# Fitting a minibinder to the edge of a TIR domain

An exposed strand on a protein surface poses a mixed chemical problem. Its backbone and polar neighbours already have water as a partner, while nearby aromatic rings offer greasy patches to cover. Here that surface belongs to a TIR domain-containing protein from Ktedonobacterales, and the binder is a 68-residue miniprotein. All structures and binding effects below are computed predictions, not laboratory measurements.

Target sequence: MAESPLDVFISYSHKDKVLRDGLSTALSNLQRQNIIHTWYDGDLVPGSEWQKILMHKLTTAHIILLLISADFIASDFCYSKEMGIALERHHKGEACVIPILLRPCDWKGAPFSELQIIPENNKAITKWADRDEAFTEVTNGIRKSIAEFKSRQSRS

Starting binder: MTAEEFLKKQGFEEIPMENPDEIAYKKQMGENEIKLVKKGNIWELNANGELPGTLREDQVEEIIRLLQ

Predicted structure:
């Protein structure tokens, strides 16, 4: 059944652009099926006006993907008020925040650490022998979260 | 008002595209050249060739107003 696509906001460190591009390729099928529309934010475009877009996307997105690495955790965003807004929306059921572990790193104690992280068993994407299999696991998890989110919206 | 009508009203200039099914607009907004390309029912937005994102028709006005 055709339904309206979900807005997906993806936050990542610019140092993870190669892995982000891999995820973008893996998500292309969901975009072509009109299940999602994506917006990527890695602080690559200069200017204060892009912070307005960040806030707009954080307050309106249905799905918020966090691409976790040591560089992401070191970023100003990871411990920011903006991260707190995303997590609050998640706890209110307004959005679904999904951390995706790109590279092994010490993420315990981070603001998102209470959330379930994808891939399952906390195996970072770069630790999989087959990168395509790792991204397939991630997209399966995203599809599941989308279905659960849409199910909650239809009961309201 | 369509997103295309909005962009024209905001001073975006239509640019030729190799693919005749695509419609593109650009405008210099401060330090950034903002380009939007309509492909079917989505709009692709670029700033200086970076930050790929897609917008629904009803999101174009919202986003452009934030950049102003």
């Amino acid at each position: 059944m055709a339904e309206s696509p979900l807005d997906v906001f993806i936050s990542y460190s610019h140092k993870d652009k190669v892995l982000r591009d891999g995820l973008s390729t893996a998500l292309s099928n969901l975009q072509r099926q009109n299940i999602i529309h994506t917006w990527y934010d890695g602080d690559l475009v200069p200017g204060s006006e892009w912070q307005k877009i960040l806030m707009h996307k954080l307050t309106t997105a249905h799905i918020i993907l966090l691409l976790i690495s040591a560089d992401f955790i070191a970023s100003d965003f990871c411990y920011s008020k903006e991260m707190g807004i995303a997590l609050e929306r998640h706890h209110k059921g307004e959005a679904c925040v999904i951390p995706i572990l790109l590279r092994p790193c010490d993420w315990k104690g981070a603001p998102f650490s209470e959330l379930q992280i994808i891939p399952e068993n906390n195996k970072a994407i770069t630790k999989w022998a087959d990168r395509d299999e790792a991204f397939t696991e991630v997209t399966n998890g995203i599809r599941k979260s989308i279905a659960e989110f849409k199910s909650r919206q239809s009961r309201s | 008002m369509t997103a295309e009508e909005f962009l024209k009203k905001q001073g975006f200039e239509e640019i030729p595209m190799e693919n005749p099914d695509e419609i593109a607009y650009k405008k210099q907004m401060g330090e950034n050249e903002i380009k939007l390309v309509k492909k079917g029912n989505i709009w692709e937005l670029n700033a200086n060739g970076e930050l790929p994102g897609t917008l629904r028709e009803d999101q174009v006005e919202e986003i452009i107003r934030l950049l102003q």

Initially, the binder's fourth strand meets the backbone of target T38, and its second helix rests against target W50, I53 and H56. Each trial mutates the best design so far, called the parent. Residues belong to the binder unless marked as the target's.

## 1. P52K and T54E

Q: Are P52K and T54E likely to reinforce the interaction?

A: Yes, greatly, in the prediction, and this becomes the parent. Both sit on the fourth strand. Proline, which lacks a backbone NH, only grazes target Y40, whereas K52 pairs with its backbone and lies against target W39 and W50. E54 keeps threonine's backbone pairing with target T38 and adds a hydrogen bond to target Q31. Longer strand pairing plausibly helps, though neither mutation is isolated.

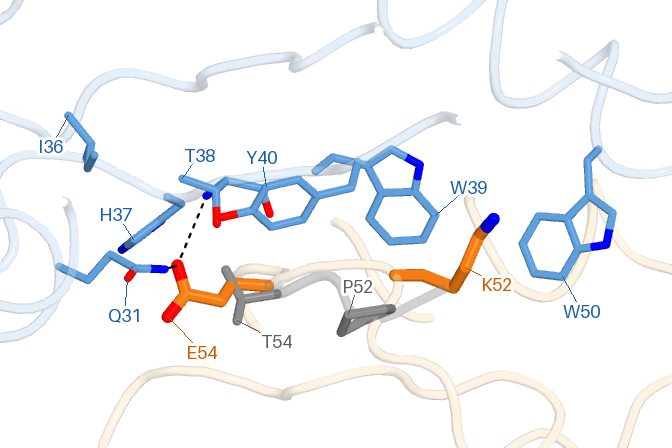
P52K and T54E near target Q31, T38, Y40 and W50, with old side chains gray, new ones orange and target residues blue. In every panel, a dashed line is a polar contact in that particular model; a bond that most other predictions lack is treated as absent in the text.

## 2. G53A and R56S

Q: Would I regret ordering G53A with R56S?

A: Probably; predicted binding gets worse. A53 settles against target W39, but loop residue 56 trades a salt bridge with target D7 for a hydrogen bond to target H37. N32 and I34 also leave target W50, so the losses may outweigh the gains.

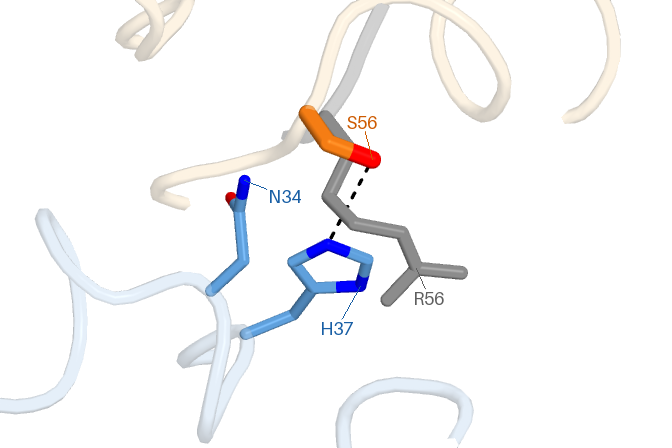
R56S near target N34 and H37, with the parent overlaid on the new pose.

## 3. I42M and L55A

Q: Do I42M and L55A give the target a stronger partner?

A: No, a weaker one is predicted. On the third strand, M42 touches target H37 as isoleucine does. A55, however, loses leucine's contact with target W39, which may be the costlier change.

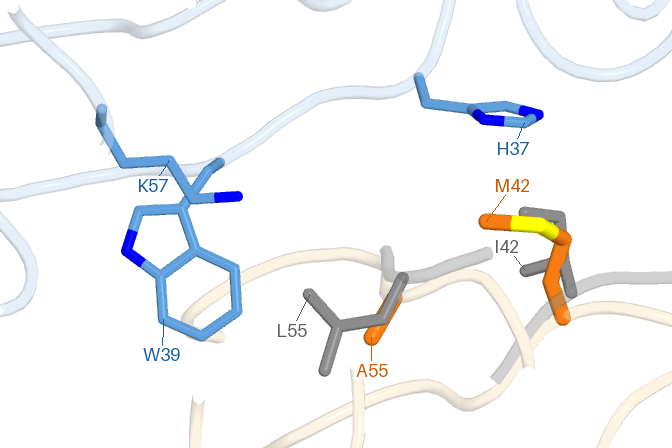
I42M and L55A beside target H37, W39 and K57.

## 4. E50H and L55M

Q: Does the binder bind better with E50H and L55M?

A: No, it is modelled as far worse. M55 still reaches target W39, while H50, on the same strand, loses glutamate's hydrogen bond to target Y12 and finds no steady replacement. That suggests position 50 matters, without proving it.

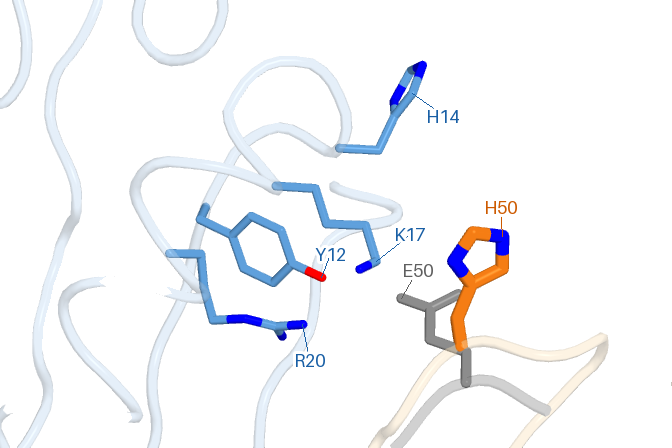
E50H near target Y12, K17 and R20.

## 5. G53A, L55V, R56S and L66E

Q: If I introduce G53A, L55V, R56S and L66E, does binding go down?

A: No, predicted binding goes up, making this the parent. The binder shifts, with A53 against target W39 and both V55 and S56 against target H37. On the second helix, E66 exchanges leucine's nonpolar contacts for a hydrogen bond to target H56 and a salt bridge with target K57. Since G53A and R56S lose ground as a pair, L55V, L66E or both apparently tip the balance.

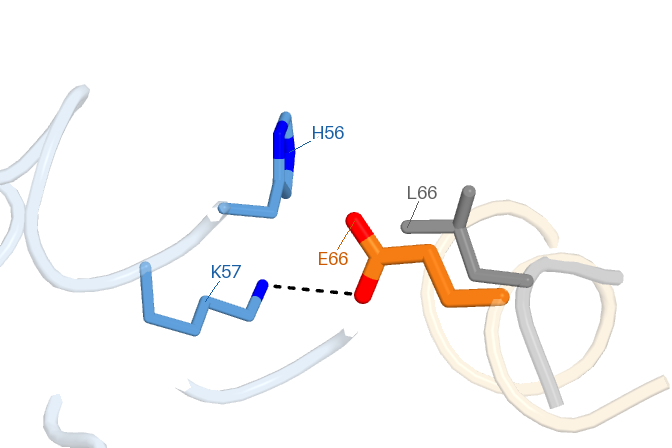
L66E beside target H56 and K57, with the previous parent overlaid on the new pose.

## 6. K52I

Q: How does K52I affect affinity?

A: Computed affinity falls sharply. Isoleucine touches target L44 and W50, but the pairing with target Y40 disappears and the binder moves. A side chain branched so near the backbone may fit poorly where the strands meet.

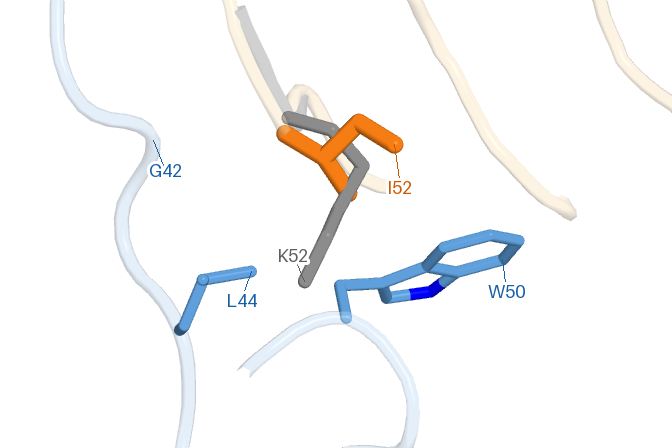
K52I near target L44 and W50, with the parent overlaid on the new pose.

## 7. A53S and S56N

Q: Are A53S and S56N likely to strengthen the interaction?

A: No, it is predicted to stay about the same, so the parent stands. S53 retains the contact with target W39, and N56 preserves serine's hydrogen bonding to target H37. Both swaps seem conservative enough to do the same jobs.

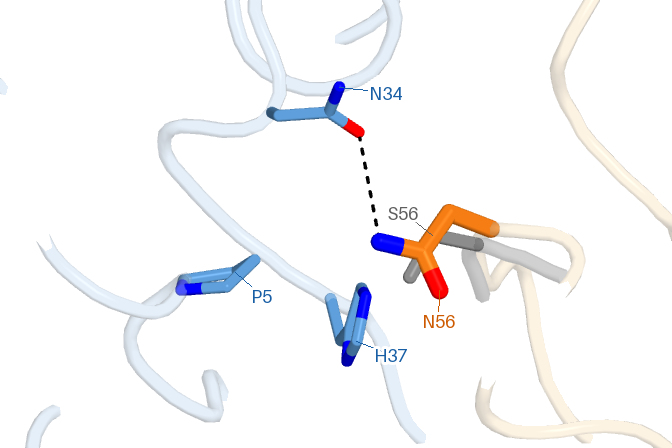
S56N beside target P5, N34 and H37.

## 8. I42N, E54S, V55T and S56L

Q: Would I regret ordering I42N, E54S, V55T and S56L together?

A: Probably; modelled binding gets much worse. The parent's E54 hydrogen-bonds to target S24, Q31, T38 and Y40, whereas the shorter serine keeps only the backbone pairing. New hydrogen bonds from N42 to target Q31 and T55 to target H37, plus L56 touching target P5, apparently cannot compensate.

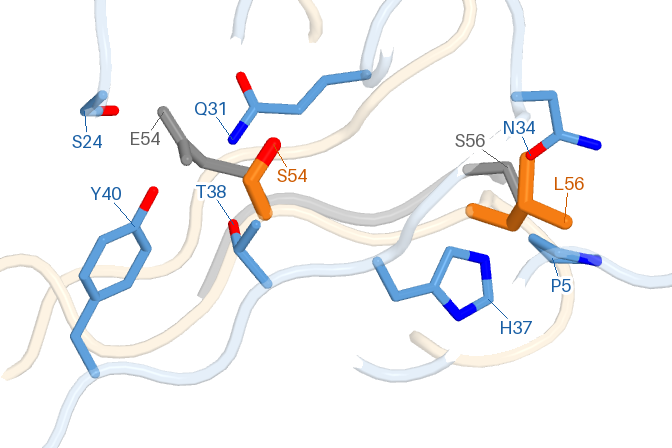
E54S and S56L among target P5, S24, Q31, H37 and T38.

## 9. N32E, N46K, K52Q and Q59N

Q: Do N32E, N46K, K52Q and Q59N make a stronger partner?

A: No, a far weaker one is expected. The pose shifts, and position 32 leaves target E49 and W50 for target S48. Q52 loses target W39 but still pairs with target Y40, N59 stays against target H37, and position 46 remains unengaged. These contacts do not readily explain so large a drop.

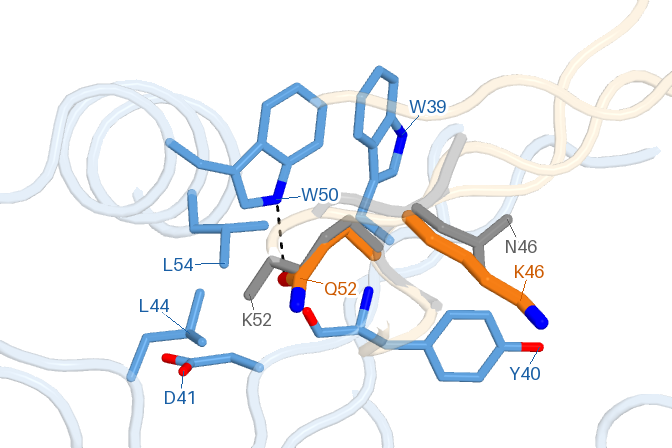
K52Q and N46K with target W39, Y40 and W50.

## 10. E50W and E62N

Q: Is binding better with E50W and E62N?

A: No, it is predicted to be far worse, and no reliable binding pose emerges. In the parent, E50 hydrogen-bonds to target Y12 and touches target L44, while E62 merely brushes target H56. The bulky tryptophan is therefore the likelier cause, although it is not tested alone.

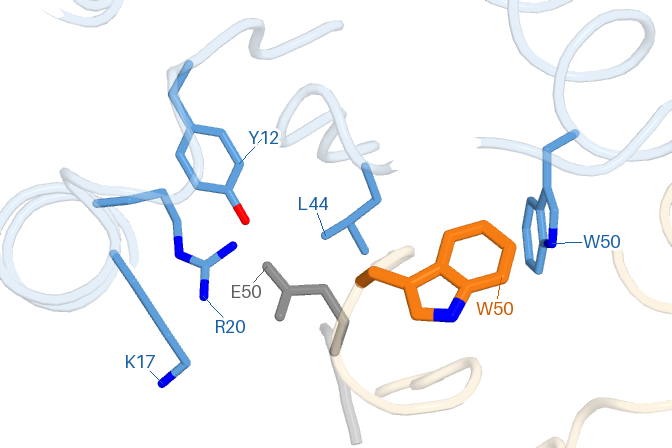
E50W overlaid on the parent's pose, near target Y12, K17 and L44.

## 11. L51S, A53L, E54N and L67M

Q: If I introduce L51S, A53L, E54N and L67M, does binding drop?

A: Yes, computed binding drops steeply, and the binder cannot be placed with confidence. The mutations alter the E54 hydrogen-bond network's centre, along with side chains facing target R20 and Y40 (L51), target W39 (A53), and target W50 and I53 (L67). Their effects cannot be separated.

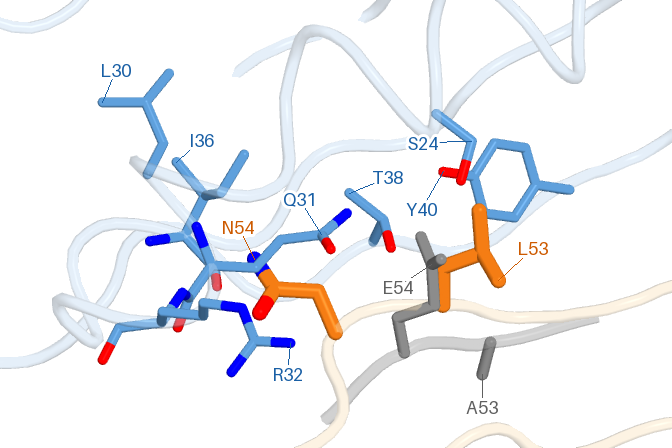
E54N and A53L overlaid on the parent's pose, near target S24, Q31, T38 and Y40.

## 12. A53Y and I63D

Q: What do A53Y and I63D do to affinity?

A: Predicted affinity decreases greatly, leaving the pose uncertain. Tyrosine may be too large for alanine's place against target W39. I63 has no steady target contact in the parent, but aspartate there could unsettle the binder's second helix.

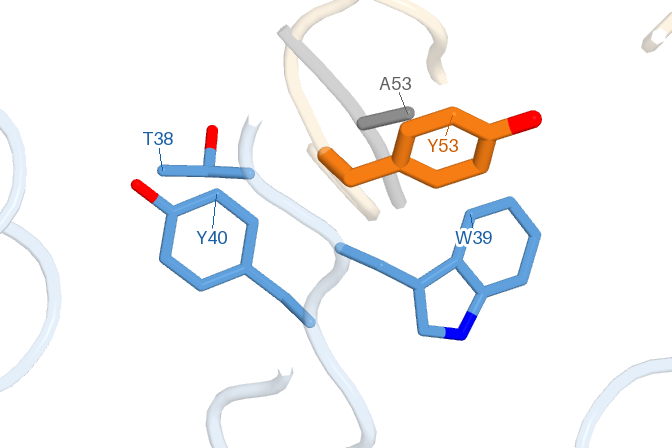
A53Y overlaid on the parent's pose, beside target T38, W39 and Y40.

## 13. L51K

Q: Is L51K likely to reinforce the interaction?

A: Yes, it is predicted to, and the mutation joins the parent. Lysine keeps leucine's contacts with target R20 and Y40 and adds a hydrogen bond to target S24. Its hydrocarbon stem and polar tip seem to suit this spot, despite the nearby positive charge of target R20 and the loss of E66's salt bridge.

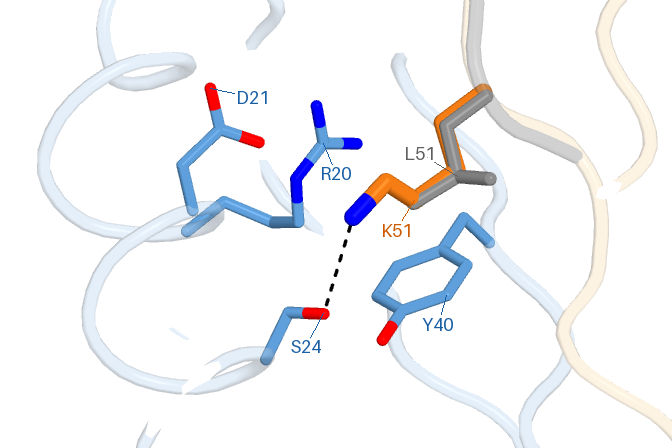
L51K among target R20, D21, S24 and Y40.

## 14. A53E

Q: Is A53E something I'd regret ordering?

A: Probably; predicted binding is much worse, with no trustworthy pose. This time position 53 changes alone. Alanine's methyl group sits against target W39, where a longer, charged side chain probably lacks room or access to water.

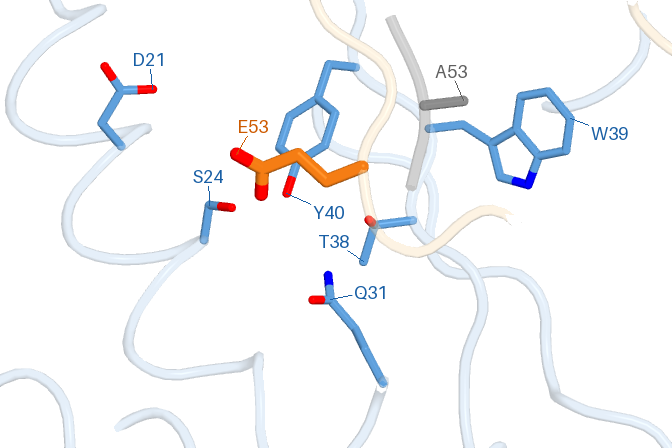
A53E overlaid on the parent's pose, near target T38, W39 and Y40.

## 15. E54L

Q: Does E54L offer the target a stronger partner than the parent?

A: No, the modelled partner is far weaker. Leucine touches target W39, but loses the hydrogen bonds to target S24, Q31, T38 and Y40, along with this position's backbone pairing. Greasy contact appears to be a poor substitute for the carboxylate.

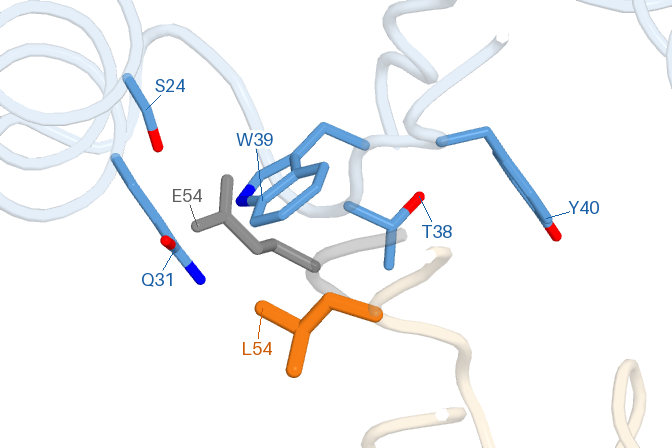
E54L among target S24, Q31, T38, W39 and Y40.

## 16. K51I

Q: Does the binder hold the target better with K51I?

A: No, computed binding is worse. Isoleucine still lies against target R20 and Y40 but, like the earlier leucine, cannot offer a side-chain hydrogen bond to target S24. This supports a role for lysine's polar tip.

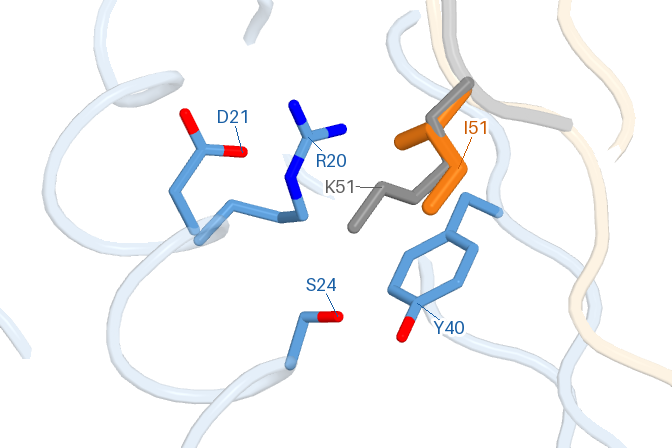
K51I beside target R20, D21, S24 and Y40.

## 17. N32M, I34Y, K52Y and E54D

Q: If I add N32M, I34Y, K52Y and E54D, does binding go down?

A: No, predicted binding holds roughly steady, and the parent stays. D54 reproduces glutamate's hydrogen bonds, while Y52 keeps the pairing with target Y40 and touches target W50 and L54. On the second strand, Y34 leans on target W50 and M32 makes no lasting contact. Preserving the carboxylate and the strand pairing may explain the tolerance.

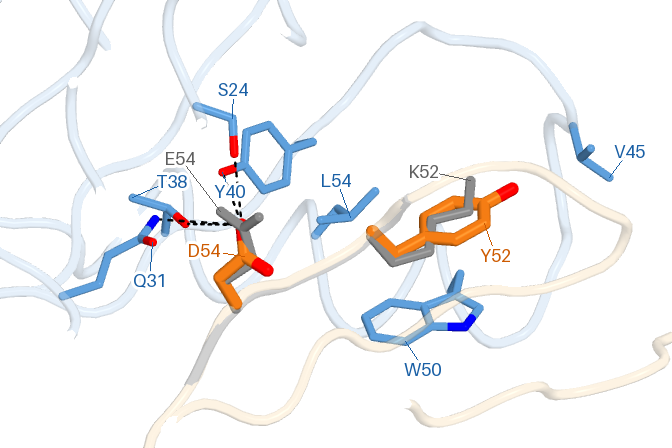
E54D and K52Y with target S24, Q31, Y40, W50 and L54.

## 18. E50I and A53P

Q: What is the effect of E50I and A53P on affinity?

A: Expected affinity falls steeply, and no dependable pose is found. E50 only skims target K17 in this parent, whereas A53 lies against target W39. Proline could distort the pairing strand, though E50I may also contribute.

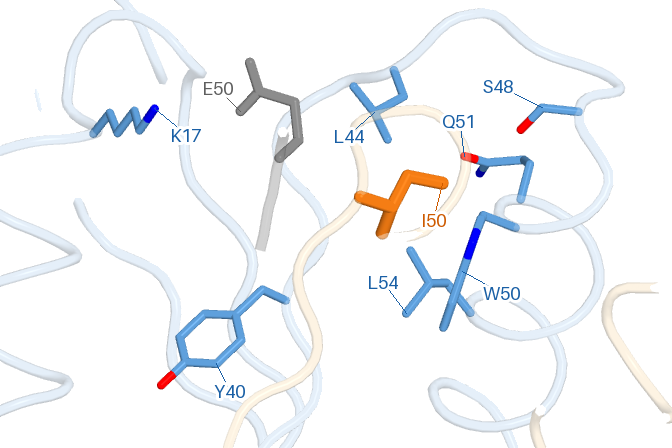
E50I overlaid on the parent's pose, near target K17, Y40, L44 and W50.

## What this target wants

The best design comes from trial 13 and carries L51K, P52K, G53A, T54E, L55V, R56S and L66E. It has a confidently modelled interface and is predicted to bind far better than the start.

Final binder: MTAEEFLKKQGFEEIPMENPDEIAYKKQMGENEIKLVKKGNIWELNANGEKKAEVSEDQVEEIIRELQ

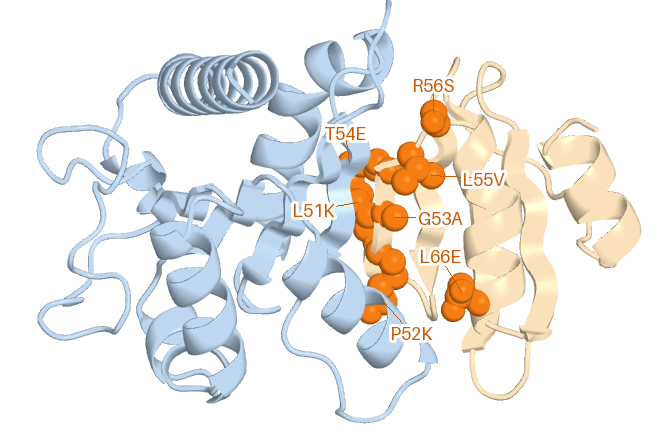
The final complex, with the target pale blue, the binder pale orange and side chains that differ from the start as orange spheres.

The predictions favor a binder strand that pairs with target Y40 and T38 through positions 52 and 54. Lysine suits position 52, and tyrosine is tolerated alongside other changes. Position 54 does best with a carboxylate reaching target S24, Q31, T38 and Y40. Between them, position 53 should stay small against target W39, while position 51 favors lysine's long stem and polar tip.

Around that strand, the favored design meets target H37 with V55 and a small polar residue at 56, and covers target W50 with nonpolar L45, A47, I63 and L67.

The predictions argue against isoleucine at 51 or 52, glutamate at 53 and leucine at 54. Less directly, combined mutations warn against proline at 52 or 53, bulk at 53, alanine at 55 and replacing E50.